# Mutations in a minibinder against an iron-sulfur cluster assembly accessory protein

The binder covers a surface made largely of β-strands on the iron-sulfur cluster assembly accessory protein from Cytophagales. The site also takes in part of a helix and nearby loops, and it mixes hydrophobic and charged side chains.

Target sequence: MLKEFPIKISEKALSEIKHIFEKKNIPPEYGLRIGMKGAGCAGTSFIIGFDKKNDDDETYEKENIQVYISKKHLMYVFGAEVDFVENEIERGFVFNN

Starting binder, 63 residues: GPPEVLRPWYLRDPETGAIWLVPVPPDATDAEVERAALEFAKYLDPGAGVVWDPEDEEYKIIR

All structures and effects here come from computation, not from experiment. At the start, the binder's first strand pairs with the backbone of target F93, and its second with target I48 and F50. Each candidate is made from, and compared with, the best design so far, called the template. Mutations always refer to the binder.

1. Q: After L6G, how well does this binder bind? A: Probably far less well than before. Binder L6, in the first strand, shares a backbone hydrogen bond with target F93 and rests against target F95. Glycine keeps neither contact and only grazes target R91, while binder P3 and V5 also lose packing. The leucine likely holds this whole segment in place.

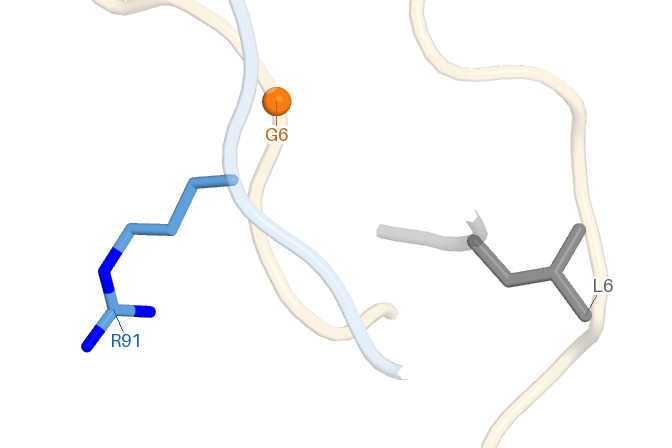
L6G near target R91, with the old binder laid onto the new pose, the old side chain gray, the new one orange and target residues blue. Each close-up shows one of several predicted models, with close polar atoms joined by dashes; the text goes by what most predictions agree on, which may be fewer bonds.

2. Q: Does L21F help, hurt or stay neutral? A: It is predicted to be neutral, so the template stays. This second-strand position keeps its backbone bond to target I48 and its packing with target I48 and F93, but exchanges target I20 for F95. One hydrophobic contact seems to stand in for another.

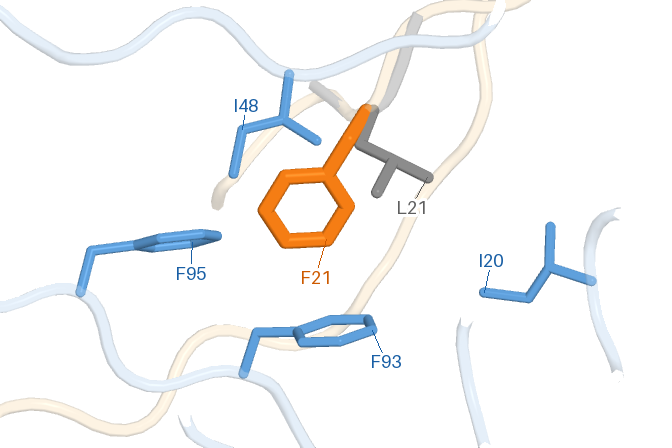
L21F with target I20, I48, F93 and F95.

3. Q: I need a binder at least as good as the template. Does A18V clear that bar? A: No, it is predicted to fall far short. Alanine and valine both lie against target D51 from the second strand, so the contacts do not explain the drop. There may be too little room for a branched side chain.

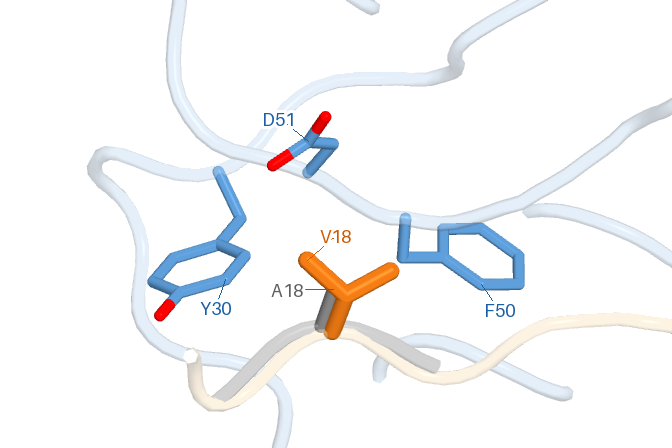
A18V with target Y30, F50 and D51.

4. Q: Following P3E, how does the candidate compare with the template? A: It is expected to bind comparably, and is not kept. In the binder's opening loop, glutamate still meets target V94 but loses proline's contact with target N96, which appears dispensable.

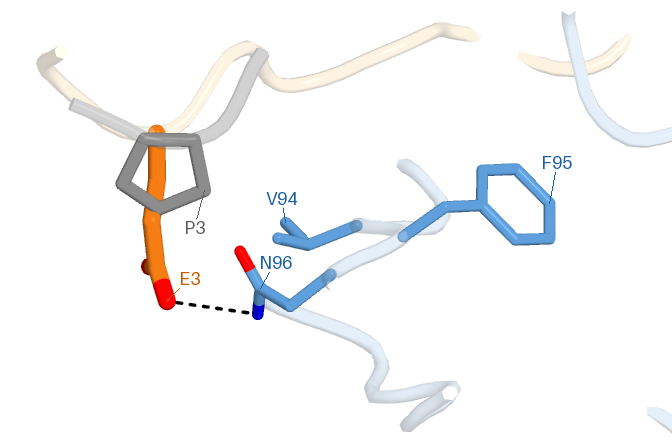
P3E with target V94, F95 and N96.

5. Q: How would you describe the impact of E4P+I19L on binding? A: Positive, most likely, and this becomes the template. Loop position 4 only brushes target F93 and V94, before and after. In the second strand, binder L19 keeps the backbone bond to target F50 and the contact with target K24, and adds packing against target I26 and F50. Binder W20 also reaches target D51. A better hydrophobic fit is plausible, but neither mutation is tested alone.

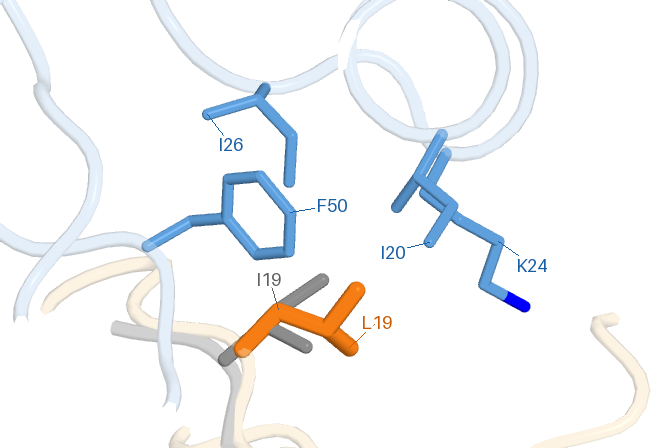
I19L with target I20, K24, I26 and F50.

6. Q: After L6P+E58K, how well does this binder bind? A: Probably much less well, and in a different pose. Proline has no backbone NH to donate to a neighbouring strand, and position 6 loses its hold on target F93 and F95. In the fourth strand, the charge reversal removes the salt bridge to target K24, leaving only a faint touch on target K37. Either change could be responsible.

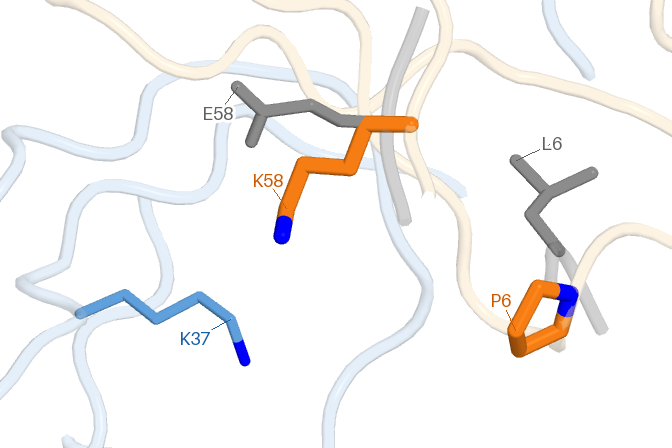
L6P+E58K near target K37, with the old binder laid onto the new pose.

7. Q: Does L6P+E58L help, hurt or stay neutral? A: It is predicted to hurt badly. The candidate cannot be placed reliably on the target, so its contacts are unknown. Leucine avoids putting a positive charge beside target K24, but it cannot form the salt bridge either, and proline may again disturb strand pairing.

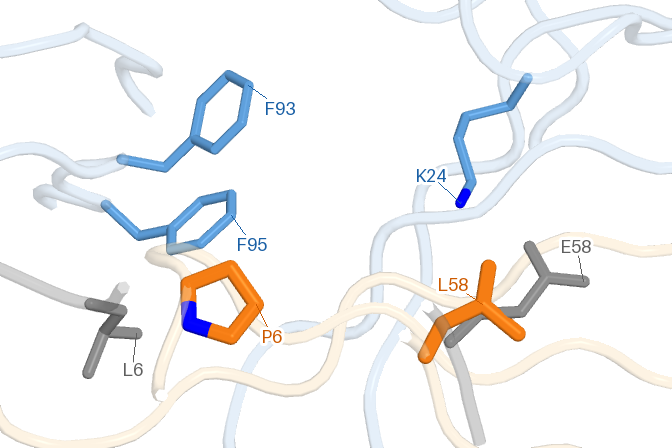
L6P+E58L laid onto the earlier design's pose, with target K24, F93 and F95.

8. Q: Is the Y10I candidate at least as good as the template? A: Yes, it is predicted to match it, though it does not replace it. From the first strand, isoleucine still reaches target K24 but no longer target I20. Binder L21 picks up that contact, which may compensate.

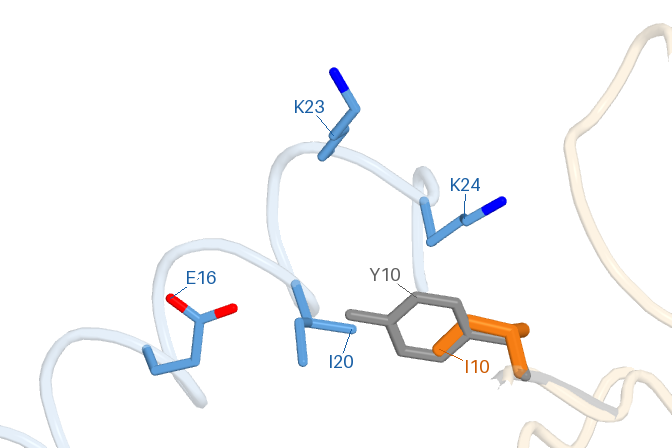
Y10I with target E16, I20, K23 and K24.

9. Q: Following R7K, how does the candidate compare with the template? A: It is predicted to bind better, and R7K is carried forward. Both residues are positively charged, and both only skim target R91 from the first strand. The contacts leave this gain unexplained.

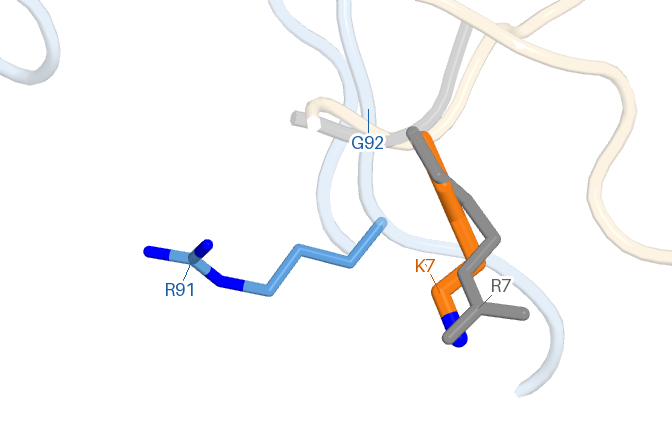
R7K with target R91 and G92.

10. Q: How would you describe the impact of Y43Q on binding? A: Negligible, most likely, and the template stays. Y43, on the binder's helix, leans on target K37 and I47, whereas glutamine meets only the lysine. The aromatic ring appears not to be essential.

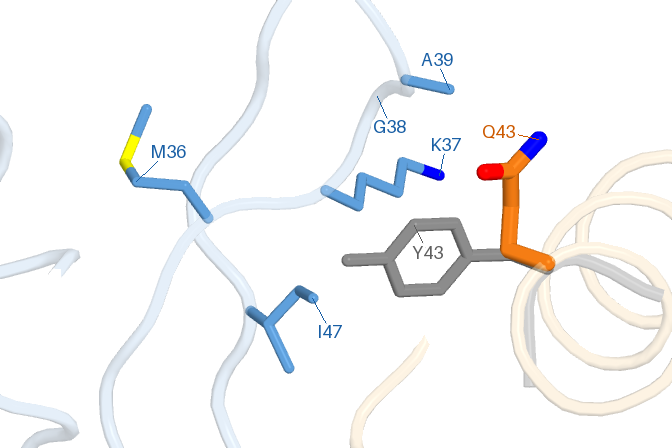
Y43Q with target M36, K37, G38, A39 and I47.

11. Q: After L6F, how well does this binder bind? A: Probably less well than before. Phenylalanine makes no lasting target contact, giving up leucine's backbone bond to target F93 and its packing with target F95. Binder P23 loses target F95 too. Hydrophobicity alone seems insufficient at position 6, where the shape must also suit the pairing strands.

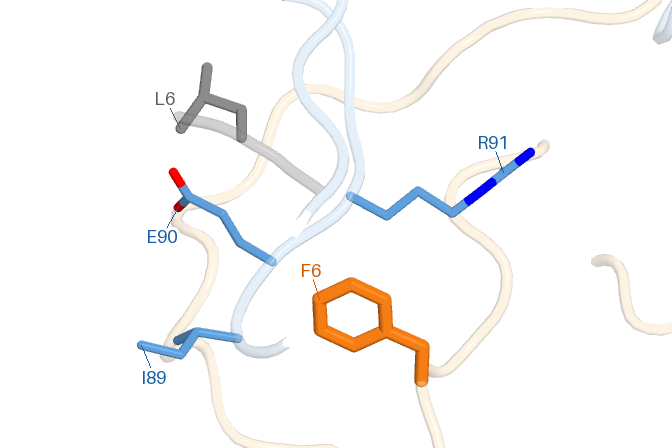
L6F near target I89, E90 and R91, with the old binder laid onto the new pose.

12. Q: Does L19Y help, hurt or stay neutral? A: It is predicted to hurt greatly. Tyrosine retains leucine's contacts with target K24, I26 and F50, and even adds a hydrogen bond to the lysine. No lost contact accounts for the result, but a bulky ring with a polar tip may sit poorly among these side chains.

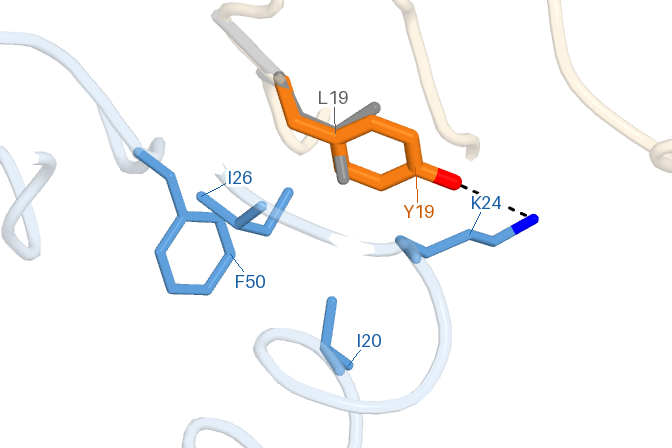
L19Y with target I20, K24, I26 and F50.

13. Q: I need a binder at least as good as the template. Does Y43E clear that bar? A: No, it is expected to fall short. Glutamate forms a salt bridge with target K37 in place of tyrosine's packing against target K37 and I47, and binder P23 parts from target F95. In this template, the new charge pair apparently fails to repay those losses.

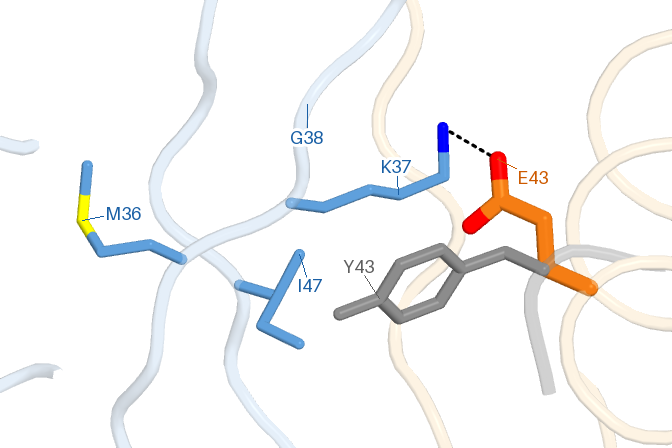
Y43E with target M36, K37, G38 and I47.

14. Q: Following A18I+W20K, how does the candidate compare with the template? A: It is predicted to bind far worse, with no dependable pose from which to read contacts. In the template, binder W20 spreads across target R33, I47, G49 and D51, a patch that a slender lysine is unlikely to cover. Isoleucine also enlarges position 18, as A18V does. The two effects cannot be separated.

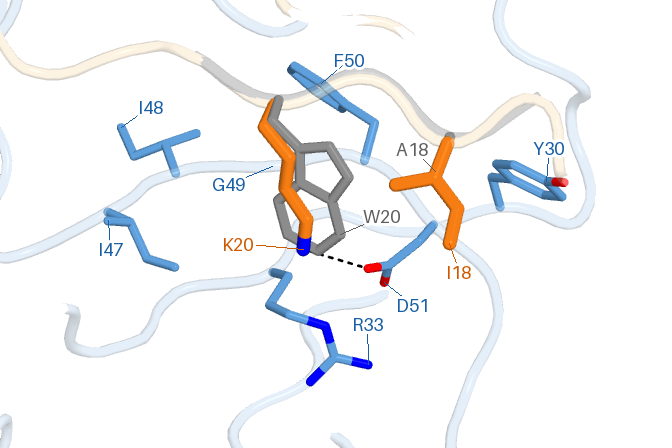
A18I+W20K with target Y30, R33 and the stretch from I47 to D51.

15. Q: How would you describe the impact of L21F+E57P on binding? A: Negative, most likely. Position 21 keeps its contacts with target I48 and F93. Position 57, in the fourth strand, loses its backbone hydrogen bond to target K24, and binder P23 loses target F95. Suspicion falls on E57P because L21F alone is neutral, although that result comes from an earlier template.

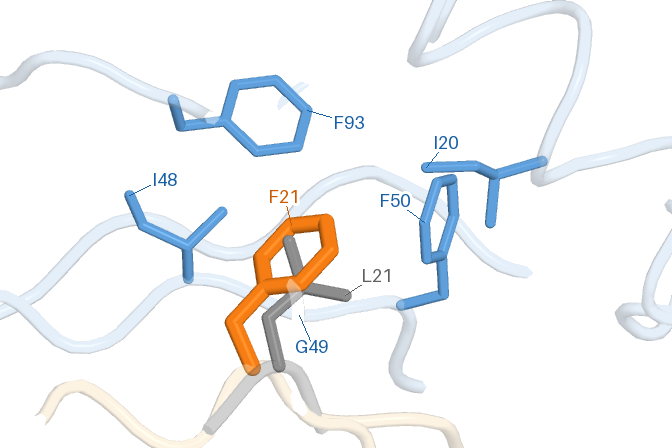
L21F with target I20, I48, G49, F50 and F93.

16. Q: After L19F, how well does this binder bind? A: Probably less well than before. Phenylalanine preserves leucine's contacts, and both it and binder L21 gain target I20, so the contacts alone do not explain the decline. Together with L19Y, this suggests that a ring fits poorly here and that tyrosine's hydroxyl adds a further cost.

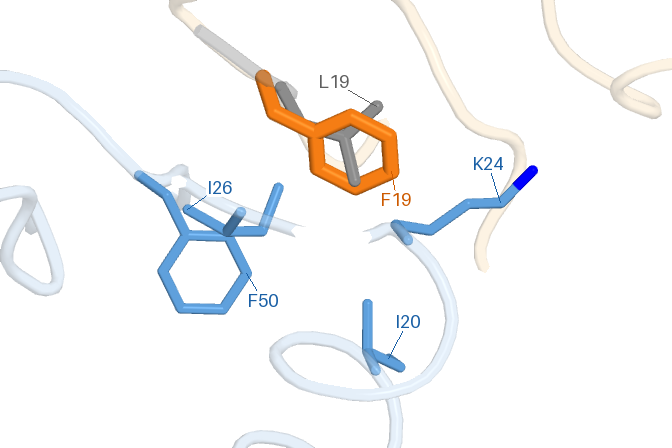
L19F with target I20, K24, I26 and F50.

17. Q: Does P23F help, hurt or stay neutral? A: It is predicted to help, and it joins the template. Proline at this second-strand position touches only target F95, while phenylalanine reaches target I48, F93 and F95. Binder L21 shifts from target F93 to F50. The ring likely covers a hydrophobic patch spanning both of the target strands that the binder pairs with.

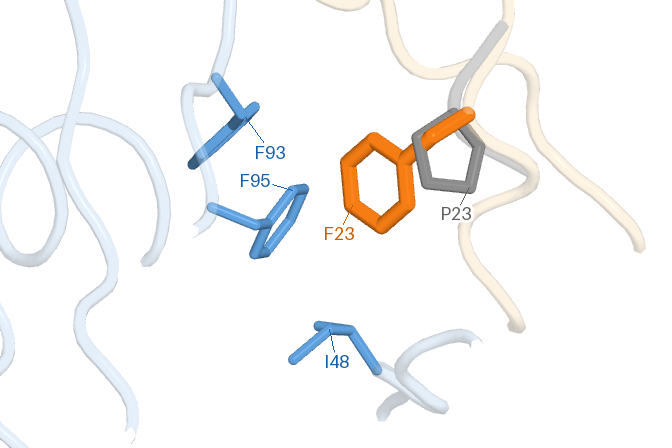
P23F with target I48, F93 and F95.

18. Q: Is the R12W+Y43E candidate at least as good as the template? A: Yes, it is predicted to match it, but is not adopted. In the first strand, tryptophan forfeits arginine's hydrogen bond to the backbone of target K24 and finds no stable partner. Binder E43 stays against target K37 but leaves target I47. Elsewhere, the bond to target Y30 passes from binder T16 to G17, and binder L19 and W20 alter their packing. Why Y43E is tolerated this time is unclear, since the template differs and R12W accompanies it.

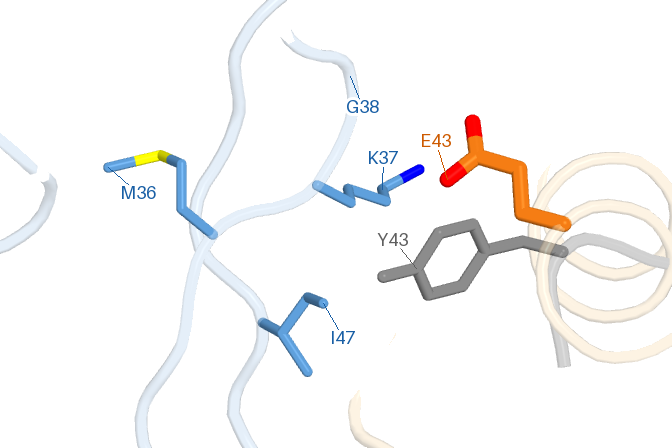
Y43E with target M36, K37, G38 and I47.

19. Q: Following W20Y, how does the candidate compare with the template? A: It is expected to bind comparably, and tryptophan stays. Tyrosine loses target R33 and only lightly meets target I47, I48, G49 and D51, while binder L21 loses target F50. The contacts do not show why this thinner packing costs so little.

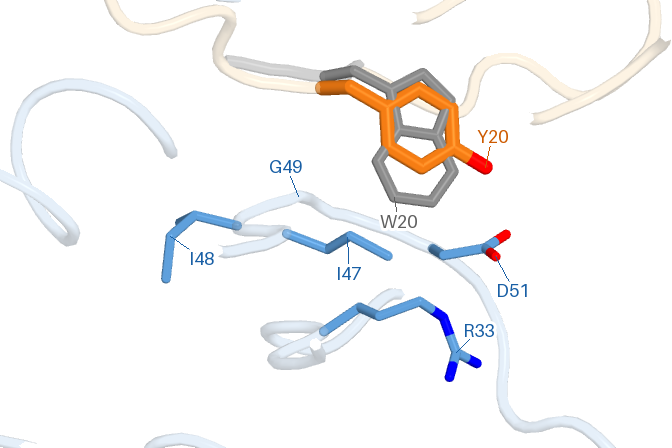
W20Y with target R33, I47, I48, G49 and D51.

The best design overall carries E4P+R7K+I19L+P23F. It is predicted to bind far better than the start, with a confidently modelled interface.

Final sequence: GPPPVLKPWYLRDPETGALWLVFVPPDATDAEVERAALEFAKYLDPGAGVVWDPEDEEYKIIR

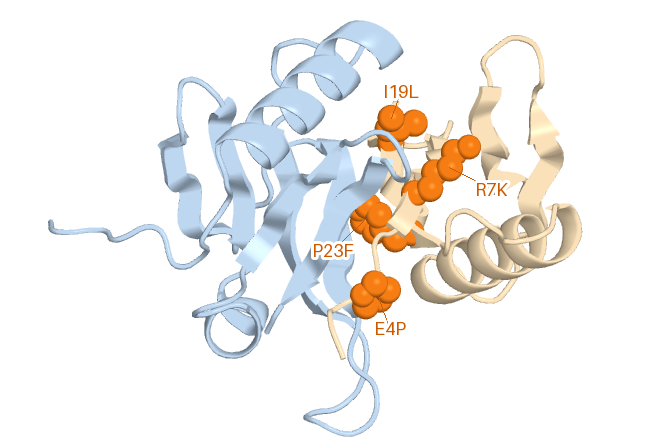
The whole final complex, with the target pale blue, the binder pale orange and side chains that differ from the start as orange spheres.

Against this target, the predictions favor backbone pairing from binder positions 6, 19 and 21 to target F93, F50 and I48 respectively, supported by well-sized hydrophobic side chains. That means leucine at 6 and 19, a small alanine at 18, leucine or phenylalanine at 21, and phenylalanine at 23 over target I48, F93 and F95. They also prefer lysine to arginine at 7, for no visible reason. Binder E57 and E58, which engage target K24, seem worth keeping, though they are changed only alongside other mutations. Positions 3, 10, 20 and 43 each tolerate a substitute.

The predictions disfavor glycine, phenylalanine and probably proline at 6, branched side chains at 18, and aromatic rings at 19. An added hydrogen bond or salt bridge is no assurance of better predicted binding.